# A nanobody against a helix-turn-helix protein

A tryptophan stood out in this binding site, its broad indole ring lying among smaller hydrophobic side chains and a scattering of charges. It belonged to the target, an HTH cro/C1-type domain-containing protein, and the binder was a nanobody (VHH).

Target sequence: MTNERSTSVWDALFDSPEEAENLRLRAKLMRVLTKMVRCWDLPQKDAARRLHLTQPRLSDLLNGKIDKFSLDALVNILAHTDLEVDFTVKKKSA

Starting nanobody: EVQLVESGGGLVQAGGSLRLSCVASGIDISSHPLAWYRQPPGNERDWVATIGKTKAVYADSVKGRFTVSRDNAKNTLYLQMNSLEPEDTATYYCWDDLFQIWGQGTLVTVSS

This is the structural model for those sequences.
């Protein structure tokens, strides 16, 4: 998913291209958020407050429970950070 | 602390079988795309197999001989290796593709 050489392997894991692309994007956002929260090195209570999340919701994020987070949910969490989401759409490699 | 820990490696005769395990802690690997890679001595790390929720994809060199599976209740990834050949000698690593985390590796040595 983050390894461009495995793009065709990634797509083969799913029944539909929408599932594949949606998960790829959610995974990218979840990685960014979890990496940032870990770098803060704050008590979980304080990190959750900064993101406007409950502690259980933050725990789900940090534990990588991807099925509990929609793309919209991840974008909304990012809105409470100093990060700005910007992305480029490009043709898939052969 | 987030960790992937492989086990089950060892010395085996050509034609034999081994089952490798990769136990995750500090993360829930349910629904994660997970993979096995291997690094033969003095060589680059090569892709072996990837498993999603229900489907698996294999490198041509292991297709039909290796089977990847998962047990989400145990937070564990498995690699069943059958009909082992000396060319399968390598350190085997598990990989969580969602969080891009490597395990520590487990050595498999296949003697002729």
């Amino acid at each position: 998913m983050t390894n461009e050489r495995s793009t065709s392997v990634w797509d083969a894991l799913f029944d539909s291209p929408e599932e594949a692309e949606n998960l790829r994007l959610r995974a990218k956002l979840m990685r960014v958020l979890t990496k940032m929260v870990r770098c803060w090195d704050l008590p979980q209570k304080d990190a959750a407050r900064r993101l406007h999340l409950t502690q259980p919701r933050l725990s789900d994020l940090l534990n990588g429970k991807i099925d509990k987070f929609s793309l919209d949910a991840l974008v909304n969490i990012l809105a409470h950070t100093d990060l700005e989401v910007d992305f480029t759409v490009k043709k898939k490699s052969a | 602390e987030v960790q992937l820990v492989e086990s089950g490696g060892g010395l085996v005769q050509a034609g034999g079988s081994l089952r490798l395990s990769c136990v995750a802690s500090g993360i829930d690997i349910s629904s994660h795309p997970l993979a096995w890679y291997r690094q033969p001595p003095g060589n680059e790390r090569d892709w072996v197999a990837t498993i999603g929720k229900t489907k698996a994809v294999y490198a041509d060199s292991v297709k039909g001989r290796f089977t990847v599976s998962r047990d989400n209740a145990k937070n564990t990834l498995y690699l069943q290796m059958n009909s082992l050949e000396p060319e399968d000698t390598a350190t085997y690593y598990c990989w969580d593709d969602l969080f891009q985390i490597w395990g520590q590796g487990t050595l498999v040595t296949v003697s002729s």

All structures and outcomes here were computed by a structure prediction model, so real binding may differ. Residues are numbered sequentially along each chain, without an antibody numbering scheme.

In the starting model, the binder's CDR1 lay along target residues N63 to D67 and reached the tryptophan, W10. CDR2 covered the target's V9, A12 and L13, while CDR3 met the helix bearing A27, M30 and R31. Each mutant was made from the best design so far, called the parent sequence, and compared with it. All substitutions were in the binder.

## Contacts across the CDR loops

The complex between the target and the L98->E mutant was predicted to be far weaker than that of the parent sequence. In CDR3, L98 had rested against the target's A27 and I66, with its backbone hydrogen-bonded to R31. The glutamate mutant could not be placed reliably on the target, probably because a charge is costly to bury among nonpolar side chains.

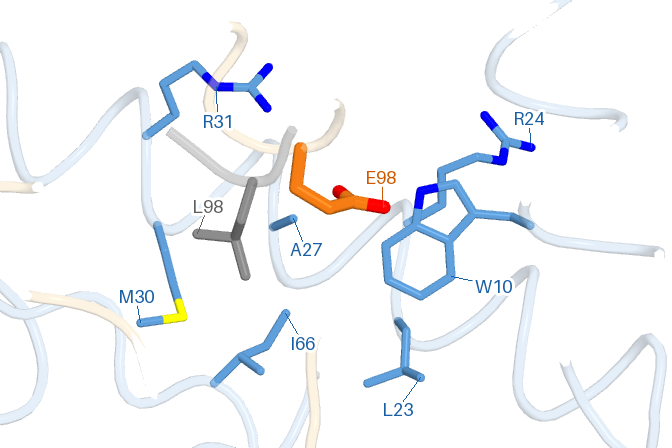
L98->E, with the old side chain in gray, the new one in orange and target residues, including A27, R31 and I66, in blue. Dashes in these pictures mark polar contacts in a single prediction; the description keeps to bonds found in a majority of the models.

After D28->N and S31->N in CDR1 and G52->V in CDR2, the binder was expected to bind more loosely. The asparagines preserved the hydrogen bonds to the target's N63 and D67, and V52 added contact with its L13 and F14. These contacts did not explain the setback, and no single substitution could be blamed.

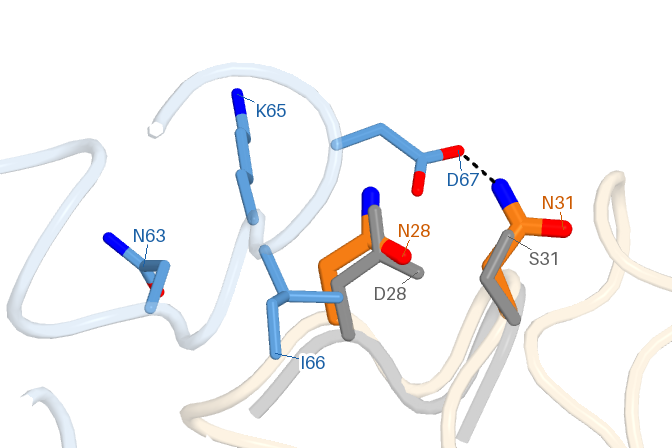
D28->N and S31->N beside target residues N63, K65 and D67.

The modelled grip of the K53->N mutant neither tightened nor loosened appreciably. The CDR2 lysine had formed a salt bridge with the target's D67, whereas asparagine only grazed E19. That bridge apparently contributed little, as is common for ion pairs that compete with water. The parent sequence was retained.

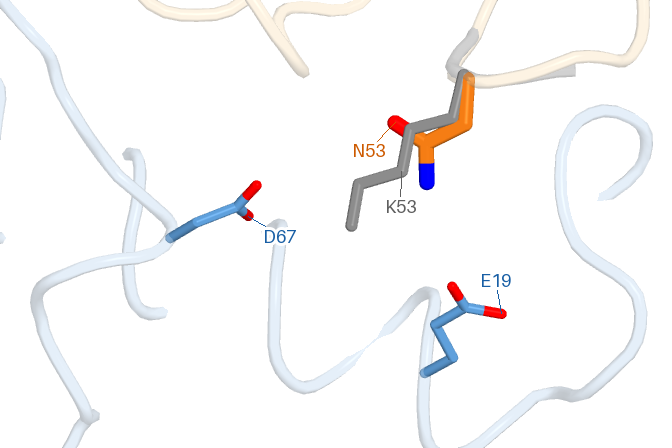
K53->N with target residues E19 and D67.

The prediction for P33->F in CDR1 with F99->L in CDR3 was weaker binding. F33 extended proline's contact with the target's W10 to L13 and F14. However, L99 gave up the phenyl ring's packing against M30 and T34, only brushing L62 and G64. The binder's D28 also lost hold of target N63 and K65, although H32 gained a hydrogen bond to N63. The losses may have outweighed the gains.

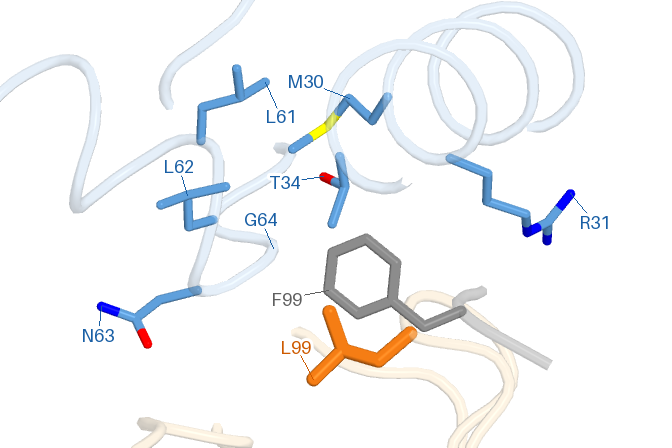
F99->L among target residues M30, T34, L62 and G64.

## CDR2 and the surface around target L13

Relative to the parent sequence, A56->T was predicted to favor complex formation. Alanine had only skimmed the target's L13, and threonine made no lasting contact at all, so the interface offered no direct explanation. A beta-branched residue might have steadied the local backbone. This mutant became the parent sequence.

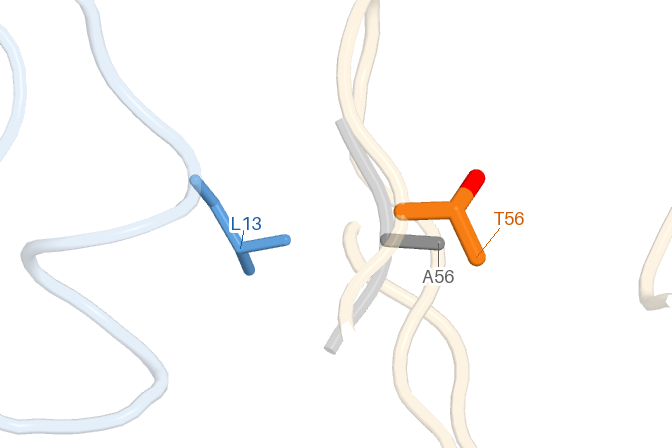
A56->T near target residue L13.

The next mutant carried K55->Q, and its computed affinity was lowered. Lysine had lain against the target's L13, hydrogen-bonded to the F14 backbone and formed a salt bridge with D15. Glutamine kept the L13 packing but offered only a neutral hydrogen bond to D15, suggesting that positive charge mattered here.

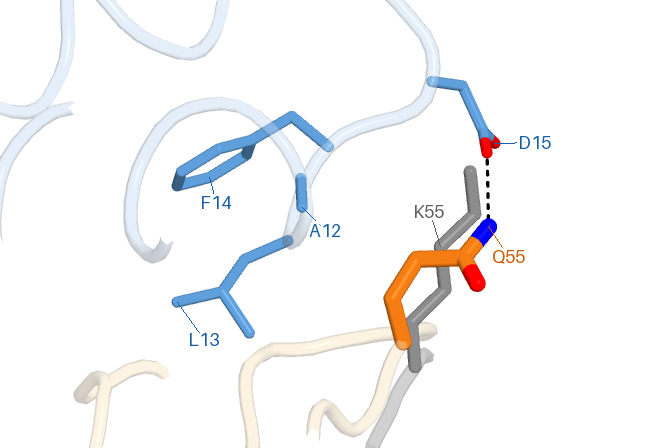
K55->Q beside target residues L13, F14 and D15.

## CDR1, CDR3 and the loop around target G64

The complex formed by the F99->G mutant was modelled as much less stable than that of the parent sequence. The ring had spanned the target's M30, R31, T34 and G64, while glycine scarcely reached R31. Removing the side chain presumably left this surface uncovered and may also have made CDR3 floppier.

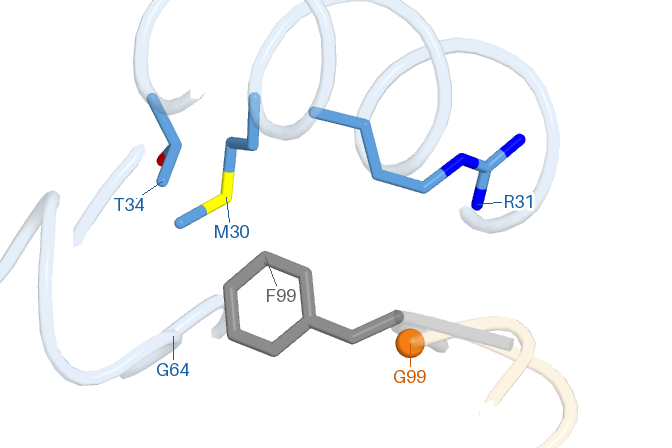
F99->G with target residues M30, R31, T34 and G64.

With H32->L and P33->N in CDR1 and D97->E in CDR3, the binder was predicted to hold on more loosely. Leucine could not reproduce histidine's hydrogen bond to the target's G64 backbone, and polar N33 made only glancing contact with W10 and L23, where proline had packed. E97 gained a salt bridge with target R5, which apparently did not compensate for the other changes.

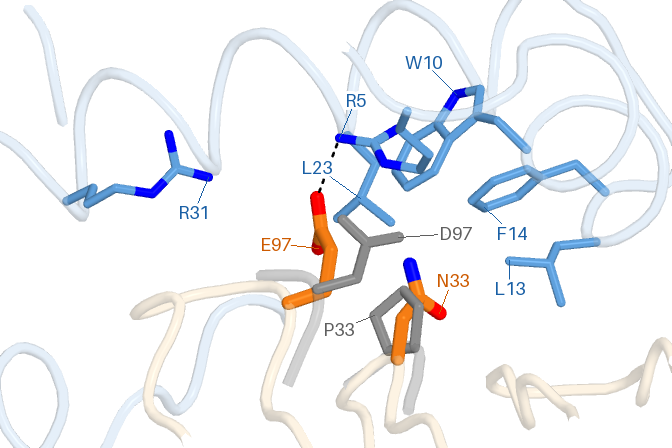
D97->E and P33->N with target residues R5, W10, L13, F14 and L23.

The grip of the D28->G mutant loosened in the model. Its backbone hydrogen bond with the target's N63 survived, since that required no side chain, but the packing against K65 disappeared. The binder's S31 picked up a hydrogen bond to target D67. Lost packing or glycine's extra flexibility could have accounted for the decline.

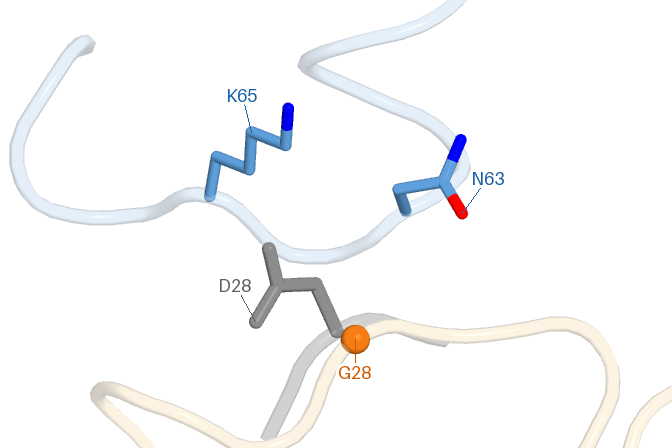
D28->G beside target residues N63 and K65.

Combining D28->G, K55->D and F99->L was expected to weaken binding greatly. The model found no convincing arrangement for the complex, so new contacts could not be read. The substitutions removed side chains that had met the target's K65, D15 and M30, and D55 would have placed a negative charge near D15. Their separate effects remained unknown.

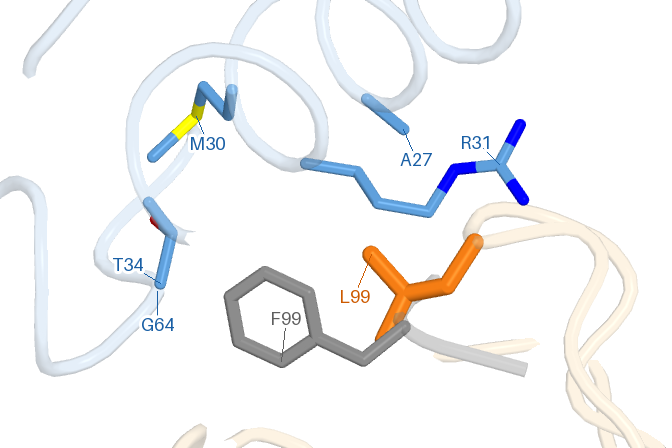
F99->L with target residues A27, M30, R31, T34 and G64.

## Target W10 and the nearby charges

Together, I27->L and P33->I in CDR1 and V57->I in CDR2 appeared in the model to favor complex formation. L27 made less contact with the target's N63 than isoleucine had. However, I33 added L13 to proline's partners, W10 and L23, and I57 reached V9 and L13 as well as A12. The binder's D97 also gained a backbone hydrogen bond to target R31. Fuller coverage of the hydrophobic patch was a plausible cause, though no substitution was tested alone. All three entered the parent sequence.

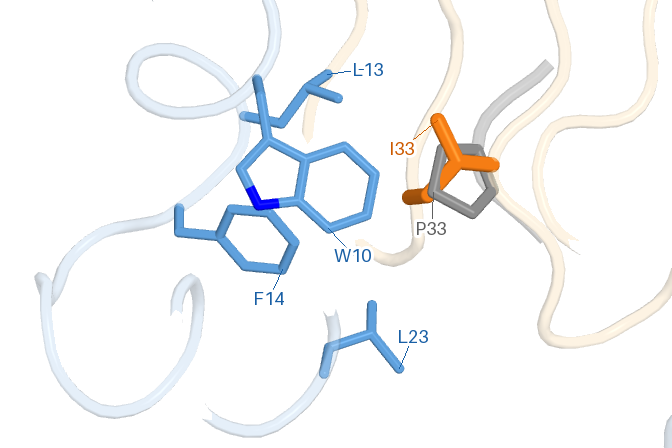
P33->I among target residues W10, L13, F14 and L23.

With K55->R, the predicted affinity was neither clearly raised nor lowered. Arginine preserved the L13 packing and D15 salt bridge on the target, and added hydrogen bonds to the backbone of A12 and F14. Either long, positive side chain seemed sufficient, and lysine stayed.

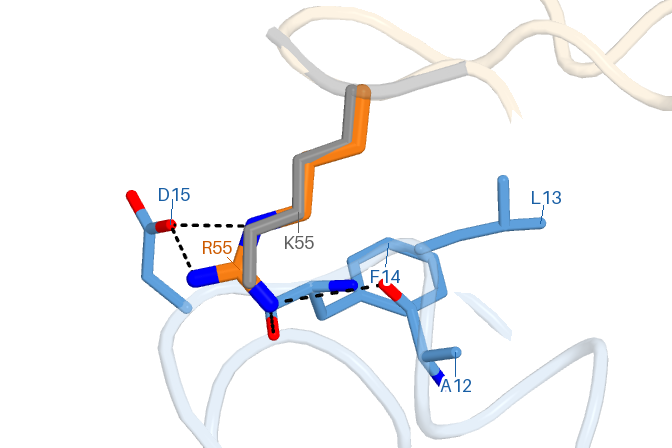
K55->R beside target residues A12, L13, F14 and D15.

The complex with the K53->R mutant was computed to be about as tight as that of the parent sequence. Arginine kept the salt bridge to the target's D67 and touched L23, but it also approached the like charge of R26. Since asparagine had made little difference too, this position seemed tolerant. The substitution was not kept.

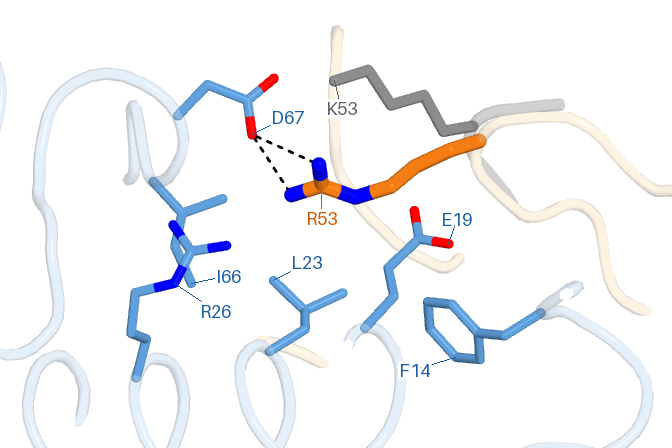
K53->R with target residues L23, R26 and D67.

## CDR3, its neighbors and the helix bearing target R31

After L27->Y, I33->T and F99->Y, the binder was expected to bind less tightly. Y27 packed against the target's N63, but the smaller, more polar T33 kept only W10, losing L13 and L23. Y99 exchanged packing on T34, N63 and G64 for a hydrogen bond to the G64 backbone. Reduced nonpolar contact at positions 33 and 99 was a possible cause.

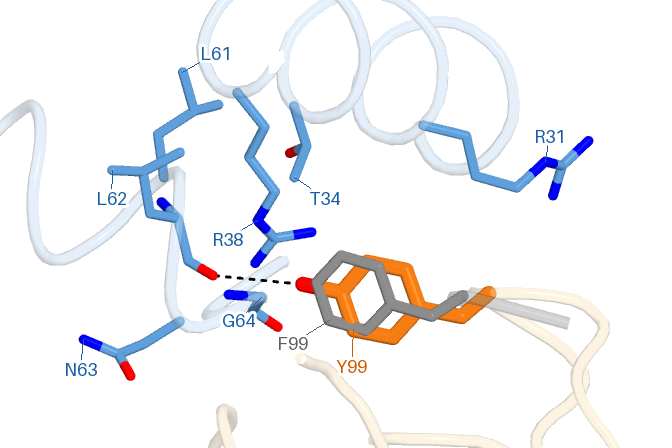
F99->Y with target residues T34, N63 and G64.

For the mutant bearing G26->S in CDR1 and F99->I, the predicted grip slackened. Position 26 remained at the fringe of the interface, while I99 lost the ring's contacts and only grazed the target's R31. The binder's L98 also lost target M30, and D97 lost its backbone bond to R31. Isoleucine's branched shape may have fitted poorly, although serine could have contributed.

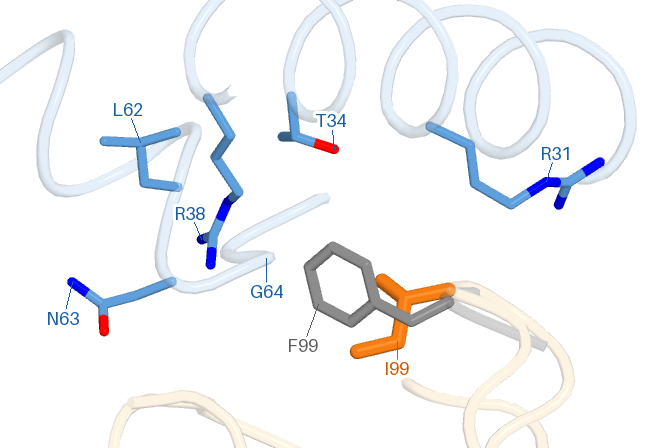
F99->I with target residues R31, T34, N63 and G64.

F99->H alone was predicted to weaken binding. The smaller, more polar ring made only light contact with the target's R31 and G64, and the binder's D97 and L98 suffered the same losses as in the previous mutant. An aromatic ring was apparently not enough in itself.

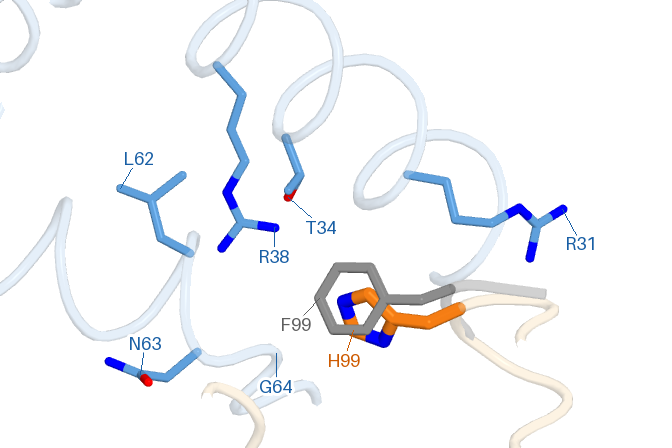
F99->H with target residues R31, T34, N63 and G64.

Relative to the parent sequence, I57->V with D97->Y left modelled complex formation essentially unaffected. Valine lost the target's V9 but kept A12 and L13. Tyrosine gave up the salt bridge with R5, retained W10 and the backbone bond to R31, and reached A27. The effects may have been small or may have cancelled, and neither substitution was carried forward.

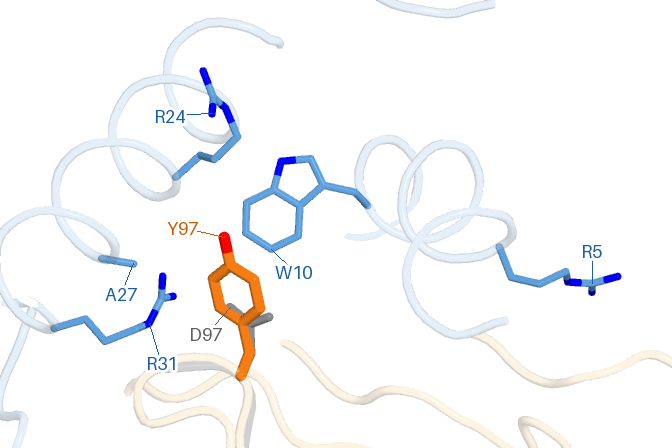
D97->Y among target residues R5, W10, A27 and R31.

The combination of G52->Y and F99->M raised the predicted affinity. Where glycine had hardly met the target's L13, tyrosine packed against L13, F14 and L23 and hydrogen-bonded to E19. Valine at this position had reached neither L23 nor E19. M99 lay against the target's M30 and R31 in place of T34, N63 and G64, perhaps because its flexible, unbranched chain could follow the helix surface. The gain could not be assigned to either substitution alone, and both were kept.

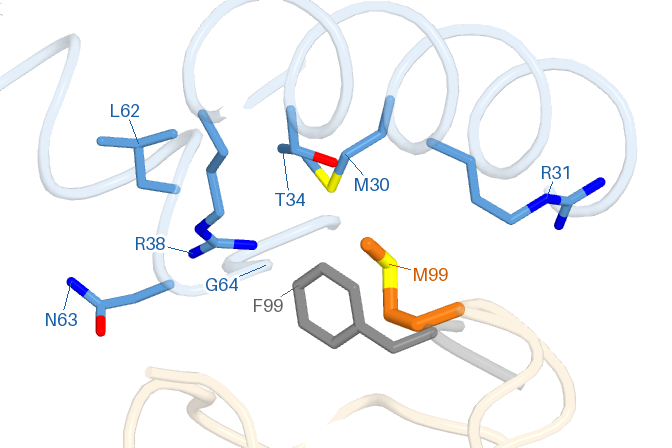
F99->M with target residues M30, R31, T34, N63 and G64.

## The interface as a whole

That last mutant was the best design overall. It carried I27->L, P33->I, G52->Y, A56->T, V57->I and F99->M, had a confidently modelled interface, and was predicted to bind far better than the starting nanobody.

Final sequence: EVQLVESGGGLVQAGGSLRLSCVASGLDISSHILAWYRQPPGNERDWVATIYKTKTIYADSVKGRFTVSRDNAKNTLYLQMNSLEPEDTATYYCWDDLMQIWGQGTLVTVSS

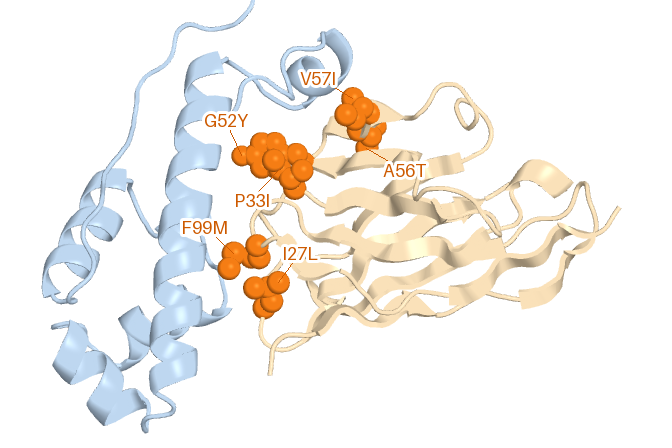
The final complex, with the target in pale blue, the binder in pale orange and side chains that differ from the start as orange spheres.

The predictions favored broad hydrophobic coverage of the target's V9, W10, L13, F14 and L23. The binder's I33, Y52 and I57 supplied it, with Y52 also bonding to target E19, although each arrived alongside other substitutions. In CDR3, they favored leucine at 98, against the target's A27 and I66, and a sizeable nonpolar residue at 99, either phenylalanine or, in company with Y52, methionine.

Among the polar contacts, the predictions favored lysine or arginine at binder position 55, facing target D15, and the retention of D28 and probably H32 along the target's N63 to K65. Position 53 was forgiving, and threonine was preferred to alanine at 56 without a clear structural reason.

They disfavored glutamate at 98, glycine at 28, glycine or histidine at 99, and loss of the positive charge at 55. Small polar residues at 33, and leucine, isoleucine or tyrosine at 99, also looked best avoided, though that evidence came only from combined substitutions.